Student: What is the target, and where does the binder sit?

Tutor: It is a carboxypeptidase-like regulatory domain-containing protein from a Sphingobacteriaceae bacterium. A helical minibinder of 69 residues lies across a patch of its strands and loops.

Student: Here is the target sequence: MKRLLYILTALTLSLGTFANDDRNGGKEVTKTVFIKVTDSQGEELAGAKVVLAETGKEYITDFNGQIQITIKTTETLTLKVNSLGYNEVTLKSSELNTFTELSLSSL

And the starting binder: EEEIDDEELAEEMKSLPPEDRKKFNRLWRRLSRILESGLPYSYPDGPASRADILETMRQVIRIYKERQA

This is the structural model for those sequences.
Amino acid sequence: MKRLLYILTALTLSLGTFANDDRNGGKEVTKTVFIKVTDSQGEELAGAKVVLAETGKEYITDFNGQIQITIKTTETLTLKVNSLGYNEVTLKSSELNTFTELSLSSL
Amino acid sequence: EEEIDDEELAEEMKSLPPEDRKKFNRLWRRLSRILESGLPYSYPDGPASRADILETMRQVIRIYKERQA
């Protein structure tokens, strides 16, 4: 009898605690990732586009071939990296490190 | 057409430091050579055009200026 009550109480508390564990104001963890886009020789590619396929959000590399994006670590998004005259590279946001370098091959 | 012939783009380039203007001119020459070669581009909107090259240049300058401000 008392063991059954403990089990039910523990399950109820676990479900509530699990569902309401928002100590940092939300479980949506985001991170800022820097991506550097270069050609096969390491030359930085300005004007490349990174497109998030799921949202259509676009980012364009600066003169140093770099972009800064903020992504949710709880989601896996598809990034398509394009530049005029280069082959497209597709990768998942789960593959990104804080500093990620991509090399594009010429058409 | 090796020179930039868009008045707004040319004016925006005047605001760049000489070092950055050299990088921008190098980008322009690279994109212009691709356009002249007629090579296909894998851009989502289809083959690149002169307008696409100009828009790319304007966006790179815009990002640069936004980070300066």
């Amino acid at each position: 009898m008392k063991r059954l009550l403990y089990i039910l109480t523990a399950l109820t508390l676990s479900l509530g605690t699990f569902a309401n564990d928002d100590r940092n104001g939300g479980k949506e963890v985001t991170k800022t990732v820097f991506i550097k886009v270069t050609d096969s020789q390491g030359e930085e590619l300005a004007g490349a586009k990174v497109v998030l396929a799921e949202t259509g959000k676009e980012y364009i590399t600066d003169f140093n071939g770099q972009i800064q994006i903020t992504i949710k670590t709880t989601e896996t998004l598809t990034l398509k990296v394009n530049s005029l005259g280069y082959n497209e590279v597709t990768l998942k946001s789960s593959e990104l490190n804080t500093f990620t370098e991509l090399s594009l091959s010429s058409l | 057409e090796e020179e930039i012939d868009d008045e707004e783009l040319a004016e925006e380039m005047k605001s760049l430091p000489p070092e950055d203007r050299k990088k921008f001119n190098r980008l322009w020459r690279r994109l212009s050579r691709i356009l002249e070669s007629g090579l296909p581009y894998s851009y989502p909107d289809g083959p690149a055009s002169r307008a696409d090259i100009l828009e790319t240049m304007r966006q790179v300058i815009r990002i640069y200026k936004e980070r300066q401000a």

Which target residues form the site, and how are variants judged?

Tutor: The loops contribute Ala46, Phe63 and Leu84, and the strands Gly47, Ile60, Asp62 and Asn82, among others. All structures and binding outcomes here are computed, not measured. Each variant is built on the current lead and compared with it.

Student: The first variant combines Tyr41Ser, Ala48Asp and Ile53Phe. Binder loop residues Tyr41 and Ala48 rest against target Leu84, which Ile53 in helix 3 only grazes.

Tutor: It ranks worse, with no reliable pose. Losing a ring and adding a charge beside a leucine may weaken hydrophobic packing, but the three effects cannot be separated.

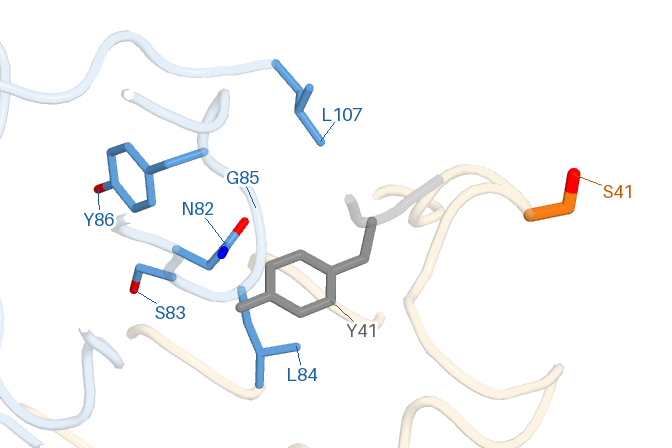
Tyr41Ser near target Leu84 and Gly85, overlaid on the earlier pose, with the old side chain gray, the new one orange and target residues blue. The close-ups each come from a single predicted structure, whose polar contacts are dashed; the text counts only contacts that most of the models share.

Student: What about Val60Phe, Ile63Phe and Arg67Lys in helix 3? Val60 touches target Ala46 and Phe63, Ile63 meets target Ile60, and Arg67 forms a salt bridge with target Asp62.

Tutor: The predicted effect is negative, and the binder's placement is uncertain. Two bulky rings might crowd this face of the helix.

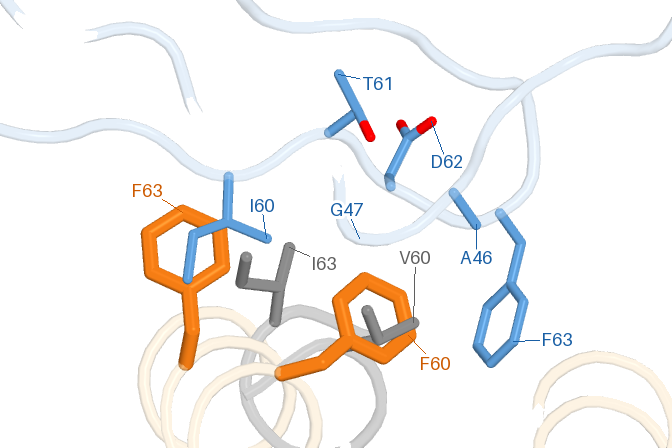
Val60Phe and Ile63Phe near target Ala46, Ile60 and Phe63.

Student: And Arg30Phe with Tyr43Lys? Arg30 in helix 2 brushes target Leu45, Ala46, Ser83, Leu84 and Tyr86, while loop residue Tyr43 lies against target Asn82.

Tutor: This scores below the current lead, without a dependable pose. Phenylalanine lacks arginine's hydrogen-bond donors and lysine lacks tyrosine's flat ring; either loss could matter.

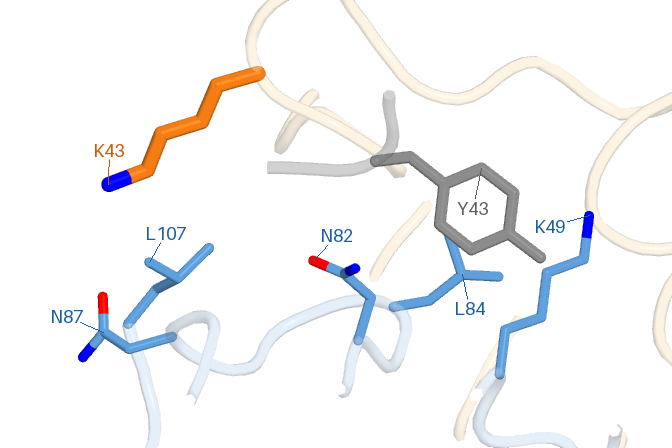
Tyr43Lys near target Lys49 and Asn82, overlaid on the earlier pose.

Student: Take Leu31Ile and Arg67Ala. Leu31 in helix 2 contacts target Leu84, and Arg67 pairs with target Asp62.

Tutor: Predicted binding is reduced, and no clear arrangement emerges. Alanine offers the aspartate no polar partner, and isoleucine's branching near the backbone may alter the fit.

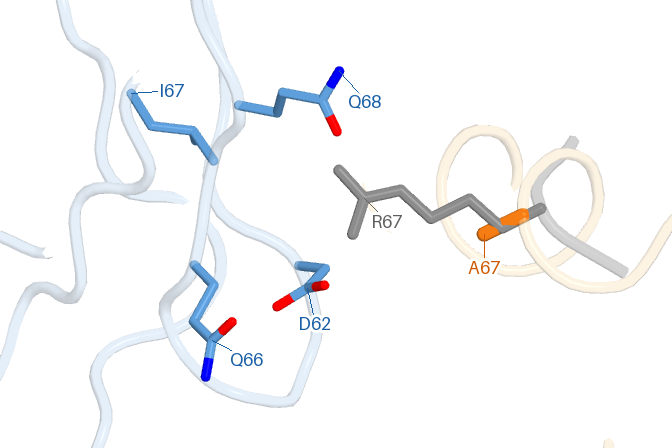
Arg67Ala near target Asp62, overlaid on the earlier pose.

Student: Suppose Arg30Phe comes with Arg67Tyr, changing both the light contact around target Ala46 and the salt bridge to target Asp62.

Tutor: The variant ranks worse and cannot be placed with confidence. Rigid rings may suit these spots less than flexible polar side chains.

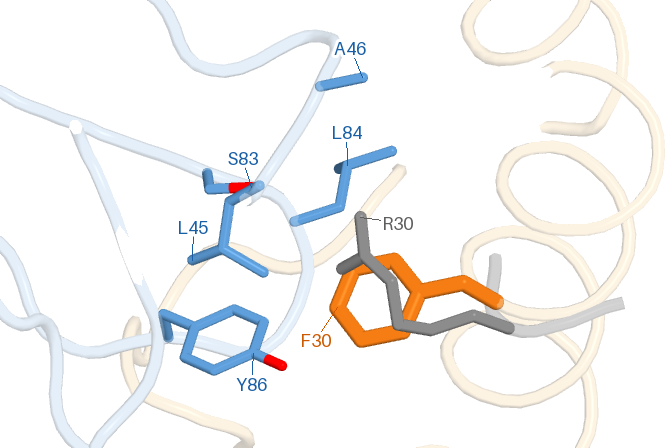
Arg30Phe near target Leu45, Ala46 and Tyr86, overlaid on the earlier pose.

Student: How about Tyr41Asn and Arg67Gln? Tyr41 leans on target Leu84, and Arg67 bridges to target Asp62.

Tutor: The pair scores above the starting design and becomes the current lead. Asn41 still touches Leu84, and Gln67 hydrogen-bonds to Asp62. So neither the ring nor the salt bridge seems essential. An amide can serve an aspartate without a charge, though which replacement helps is unresolved.

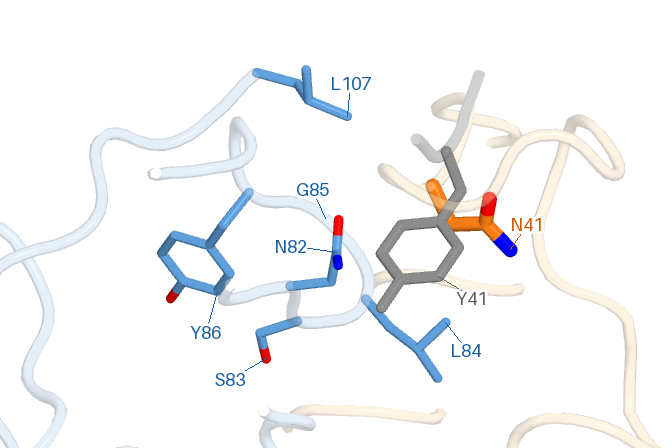
Tyr41Asn near target Leu84 and Gly85.

Student: Next come Arg30His, Leu39Ile and Pro40Met. Arg30 now touches target Leu45 and hydrogen-bonds to the target's Ala46 backbone. Loop residues Leu39 and Pro40 skim target Leu107, and Pro40 also skims Gly85.

Tutor: The predicted effect is negative, with no trustworthy pose. Histidine may be too short for that hydrogen bond, and removing proline may loosen the loop.

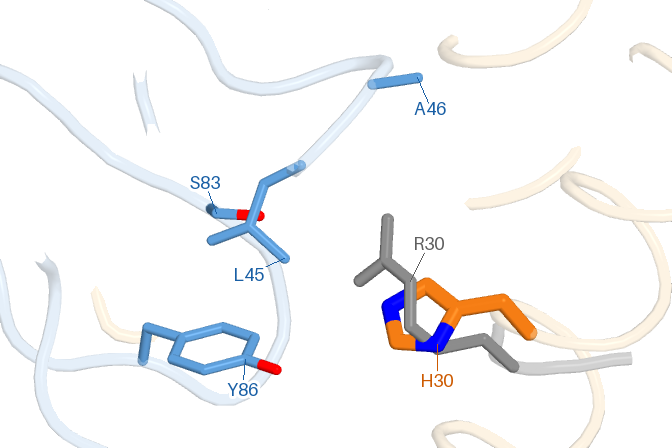
Arg30His near target Leu45, Ala46 and Ser83.

Student: What of Ser42Pro with Ile63Lys? Loop residue Ser42 hydrogen-bonds to target Asn82 and the backbone of Ser83 and Tyr86. Ile63 sits against target Ile60.

Tutor: Predicted binding is reduced, and the pose is unreliable. Proline has neither a hydroxyl nor a backbone NH, so it plausibly disrupts those bonds, but this pair alone cannot assign blame.

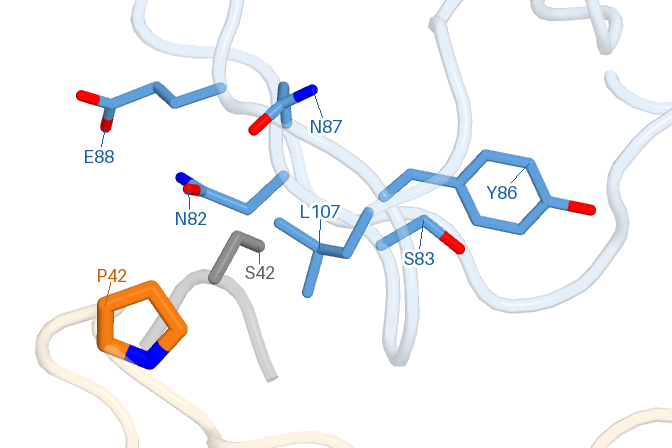
Ser42Pro near target Asn82, Ser83 and Tyr86, overlaid on the earlier pose.

Student: And Ile63Lys with Ile34Val? Ile63 meets target Ile60, while Ile34 in helix 2 covers target Leu84 and Gly85.

Tutor: This ranks better, and both replacements join the current lead. Val34 keeps the same partners. Lys63 lies along target Ile60 and Asp62 and hydrogen-bonds to the Ile60 backbone. Its hydrocarbon stem probably preserves packing while its charged tip suits the acidic neighbor. That makes Ser42Pro the likelier problem in the previous variant.

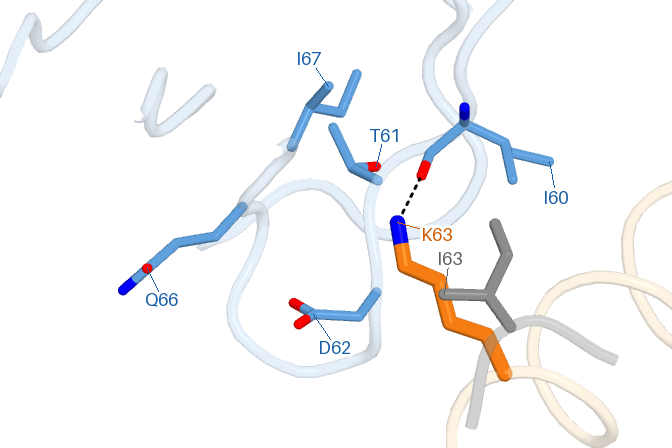
Ile63Lys near target Ile60 and Asp62.

Student: Consider Asp45Pro in the loop, with Ile61Val and Gln68Asn in helix 3. None of the old residues touches the target consistently.

Tutor: Predicted binding is greatly improved, and all three carry forward in the current lead. The new residues make no lasting target contact either, so contacts do not explain the gain. Proline might stiffen the loop in a useful shape, but that is conjecture.

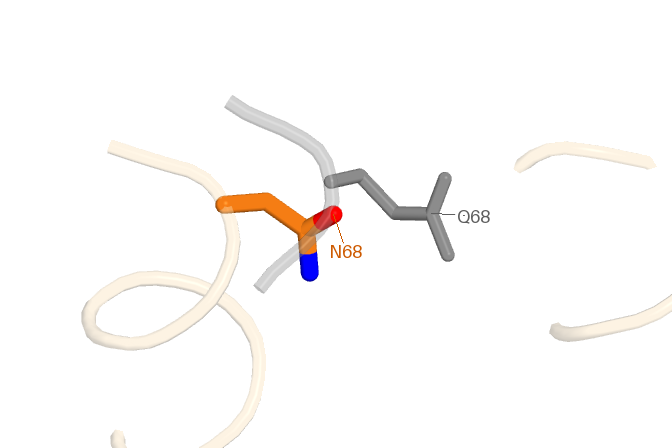
Gln68Asn, with no target residue close enough to be drawn.

Student: What happens with Leu31Thr and Ser42Pro? Leu31 rests on target Leu84, and Ser42 now lies against target Glu88.

Tutor: It scores far below the current lead. Thr31 only grazes Leu84, and Pro42 meets target Asn82. Binder Arg26 reaches target Glu43, but Asn41 loses a hydrogen bond to the target's Gly85 backbone, and binder Tyr43 and Gln59 let go of target Lys49. A smaller side chain and a constrained backbone may together shift the binder.

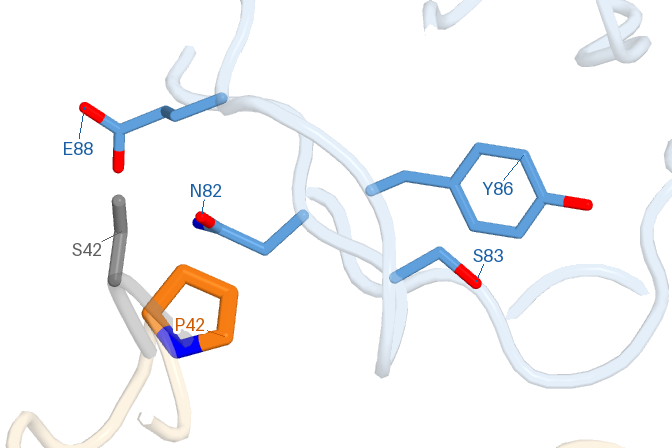
Ser42Pro near target Asn82 and Glu88.

Student: Then Glu1Gly, Glu11Ala and Pro44Gly? Glu1 at the terminus and Glu11 in helix 1 have no stable target contact. Loop residue Pro44 brushes target Leu84.

Tutor: The predicted effect is strongly negative. None of the new residues holds the target, and binder Leu39, Asn41 and Ser42 lose their respective links to target Leu107, the Gly85 backbone and Glu88. Those losses cluster near Gly44, suggesting a floppier loop, though the other replacements may contribute.

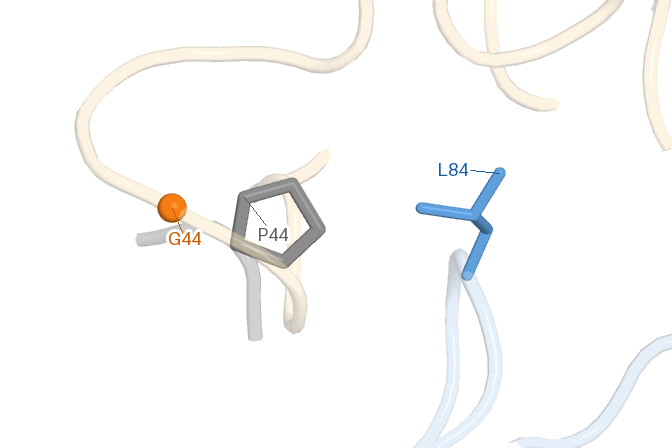
Pro44Gly near target Leu84.

Student: How do Trp28Tyr and Leu31Thr fare in helix 2? Trp28 makes no regular target contact, and Leu31 meets target Leu84.

Tutor: They rank much worse. Tyr28 stays off the target and Thr31 still touches Leu84. Binder Ser42 gains a hydrogen bond to target Asn82, but Arg30 releases target Leu45 and Ser83, and Asn41 loses its backbone bond. Smaller side chains may change how this helix sits.

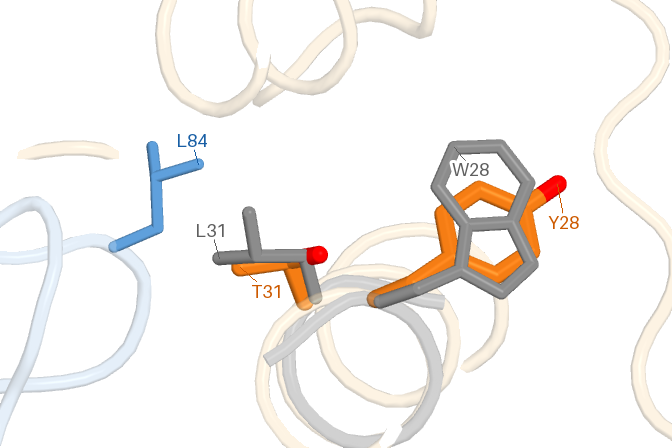
Leu31Thr and Trp28Tyr, shown with target Leu84.

Student: What about Tyr43Ser and Pro44Gln? Tyr43 now spans target Lys49, Val51, Glu58 and Asn82, hydrogen-bonding to Glu58. Pro44 lightly touches target Leu84.

Tutor: Predicted binding is sharply reduced. Ser43 retains only Asn82, and Gln44 has no persistent contact. The hydrogen bonds from binder Asn41 to target Gly85 and from Gln59 to target Lys49 also vanish. Serine seems too short to cover these strands, and losing proline may compound that.

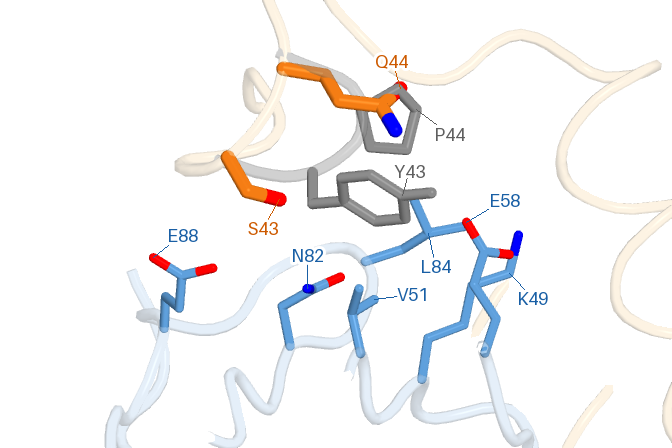
Tyr43Ser and Pro44Gln near target Lys49, Val51, Glu58 and Asn82.

Student: And Leu31Thr with Ala69Gln? Leu31 contacts target Leu84, while terminal Ala69 has no regular target partner.

Tutor: This scores well below the current lead. Thr31 keeps its contact and Gln69 adds none. Binder Asp20 and Arg26 pick up target Phe63 and Glu43, yet the loop links at Leu39, Asn41 and Ser42 go. Being at the interface, threonine is the likelier cause.

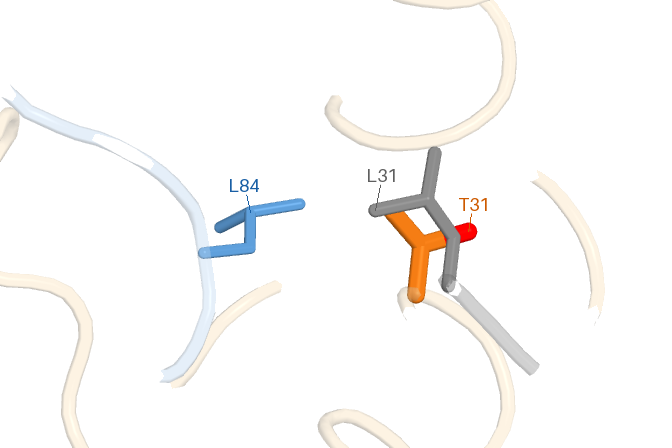
Leu31Thr near target Leu84.

Student: Suppose Leu31Thr accompanies Asp20Glu. Leu31 lies on target Leu84, and Asp20 in helix 2 skims target Phe63.

Tutor: The predicted effect is negative by a wide margin. The longer Glu20 settles against Phe63 and Thr31 remains on Leu84, but binder Asn41, Ser42 and Gln59 lose their links to target Gly85, Glu88 and Lys49. One firmer contact apparently cannot offset those losses.

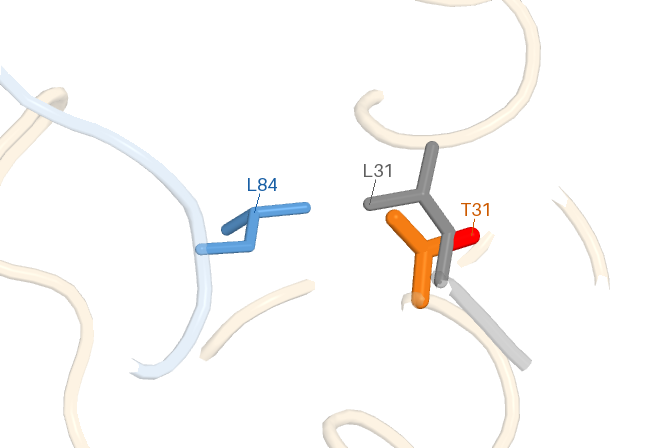
Leu31Thr beside target Leu84.

Student: What about Leu31Thr with Leu35Val? Leu31 touches target Leu84, while Leu35, a turn along helix 2, has no sustained target contact.

Tutor: It ranks far worse. Thr31 still meets Leu84, and Val35 stays clear. Binder Pro40, Ser42 and Asp52 gain contacts with target Leu107, Asn82 and Leu84, respectively, while the earlier links at Leu39, Asn41 and Ser42 disappear. Every variant containing Thr31 loses Asn41's backbone bond, suggesting that leucine's bulk helps position the loop, although Leu31Thr never appears alone.

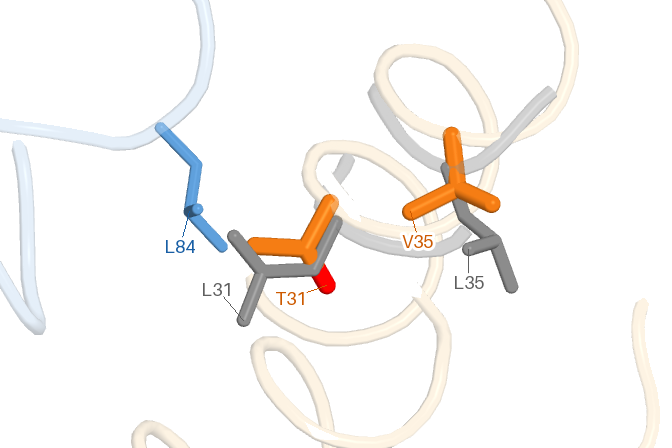
Leu31Thr and Leu35Val, shown with target Leu84.

Student: Which design is best overall?

Tutor: The one carrying Ile34Val, Tyr41Asn, Asp45Pro, Ile61Val, Ile63Lys, Arg67Gln and Gln68Asn. It ranks far better than the start, with a confidently predicted interface.

Its sequence is: EEEIDDEELAEEMKSLPPEDRKKFNRLWRRLSRVLESGLPNSYPPGPASRADILETMRQVVRKYKEQNA

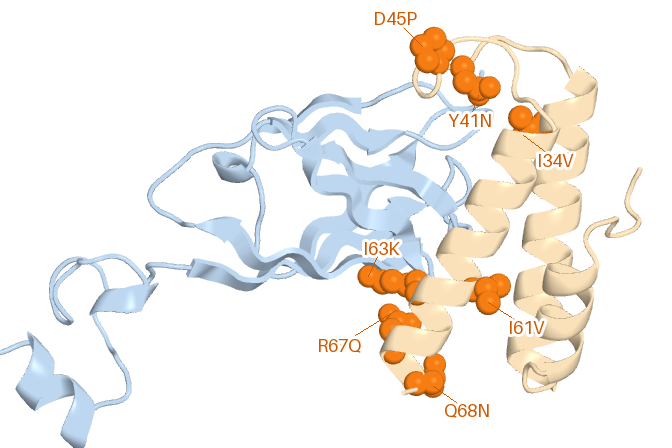
The final complex, with the target pale blue, the binder pale orange and side chains that differ from the start as orange spheres.

Student: So what does this target want from a binder?

Tutor: The predictions favor hydrophobic cover for target Leu84, from binder Leu31, Val34 and Ala48, and for target Phe63, from binder Leu16, Phe24, Val60 and Tyr64.

Around those, they favor polar groups with suitable reach: binder Arg30 for the target's Ala46 backbone and Ser83, Asn41 for its Gly85 backbone, Gln59 for its Lys49, and Lys63 and Gln67 beside its Asp62. Binder position 43 appears to need tyrosine, with a ring across the strands and a hydroxyl for target Glu58. The favored loop keeps Ser42, Pro44 and Pro45.

Since the replacements come in groups, the cautions are inferences too. The predictions argue against rings at binder position 30, threonine or isoleucine at 31, proline at 42, losing Tyr43 or Pro44, and phenylalanines together at 60 and 63.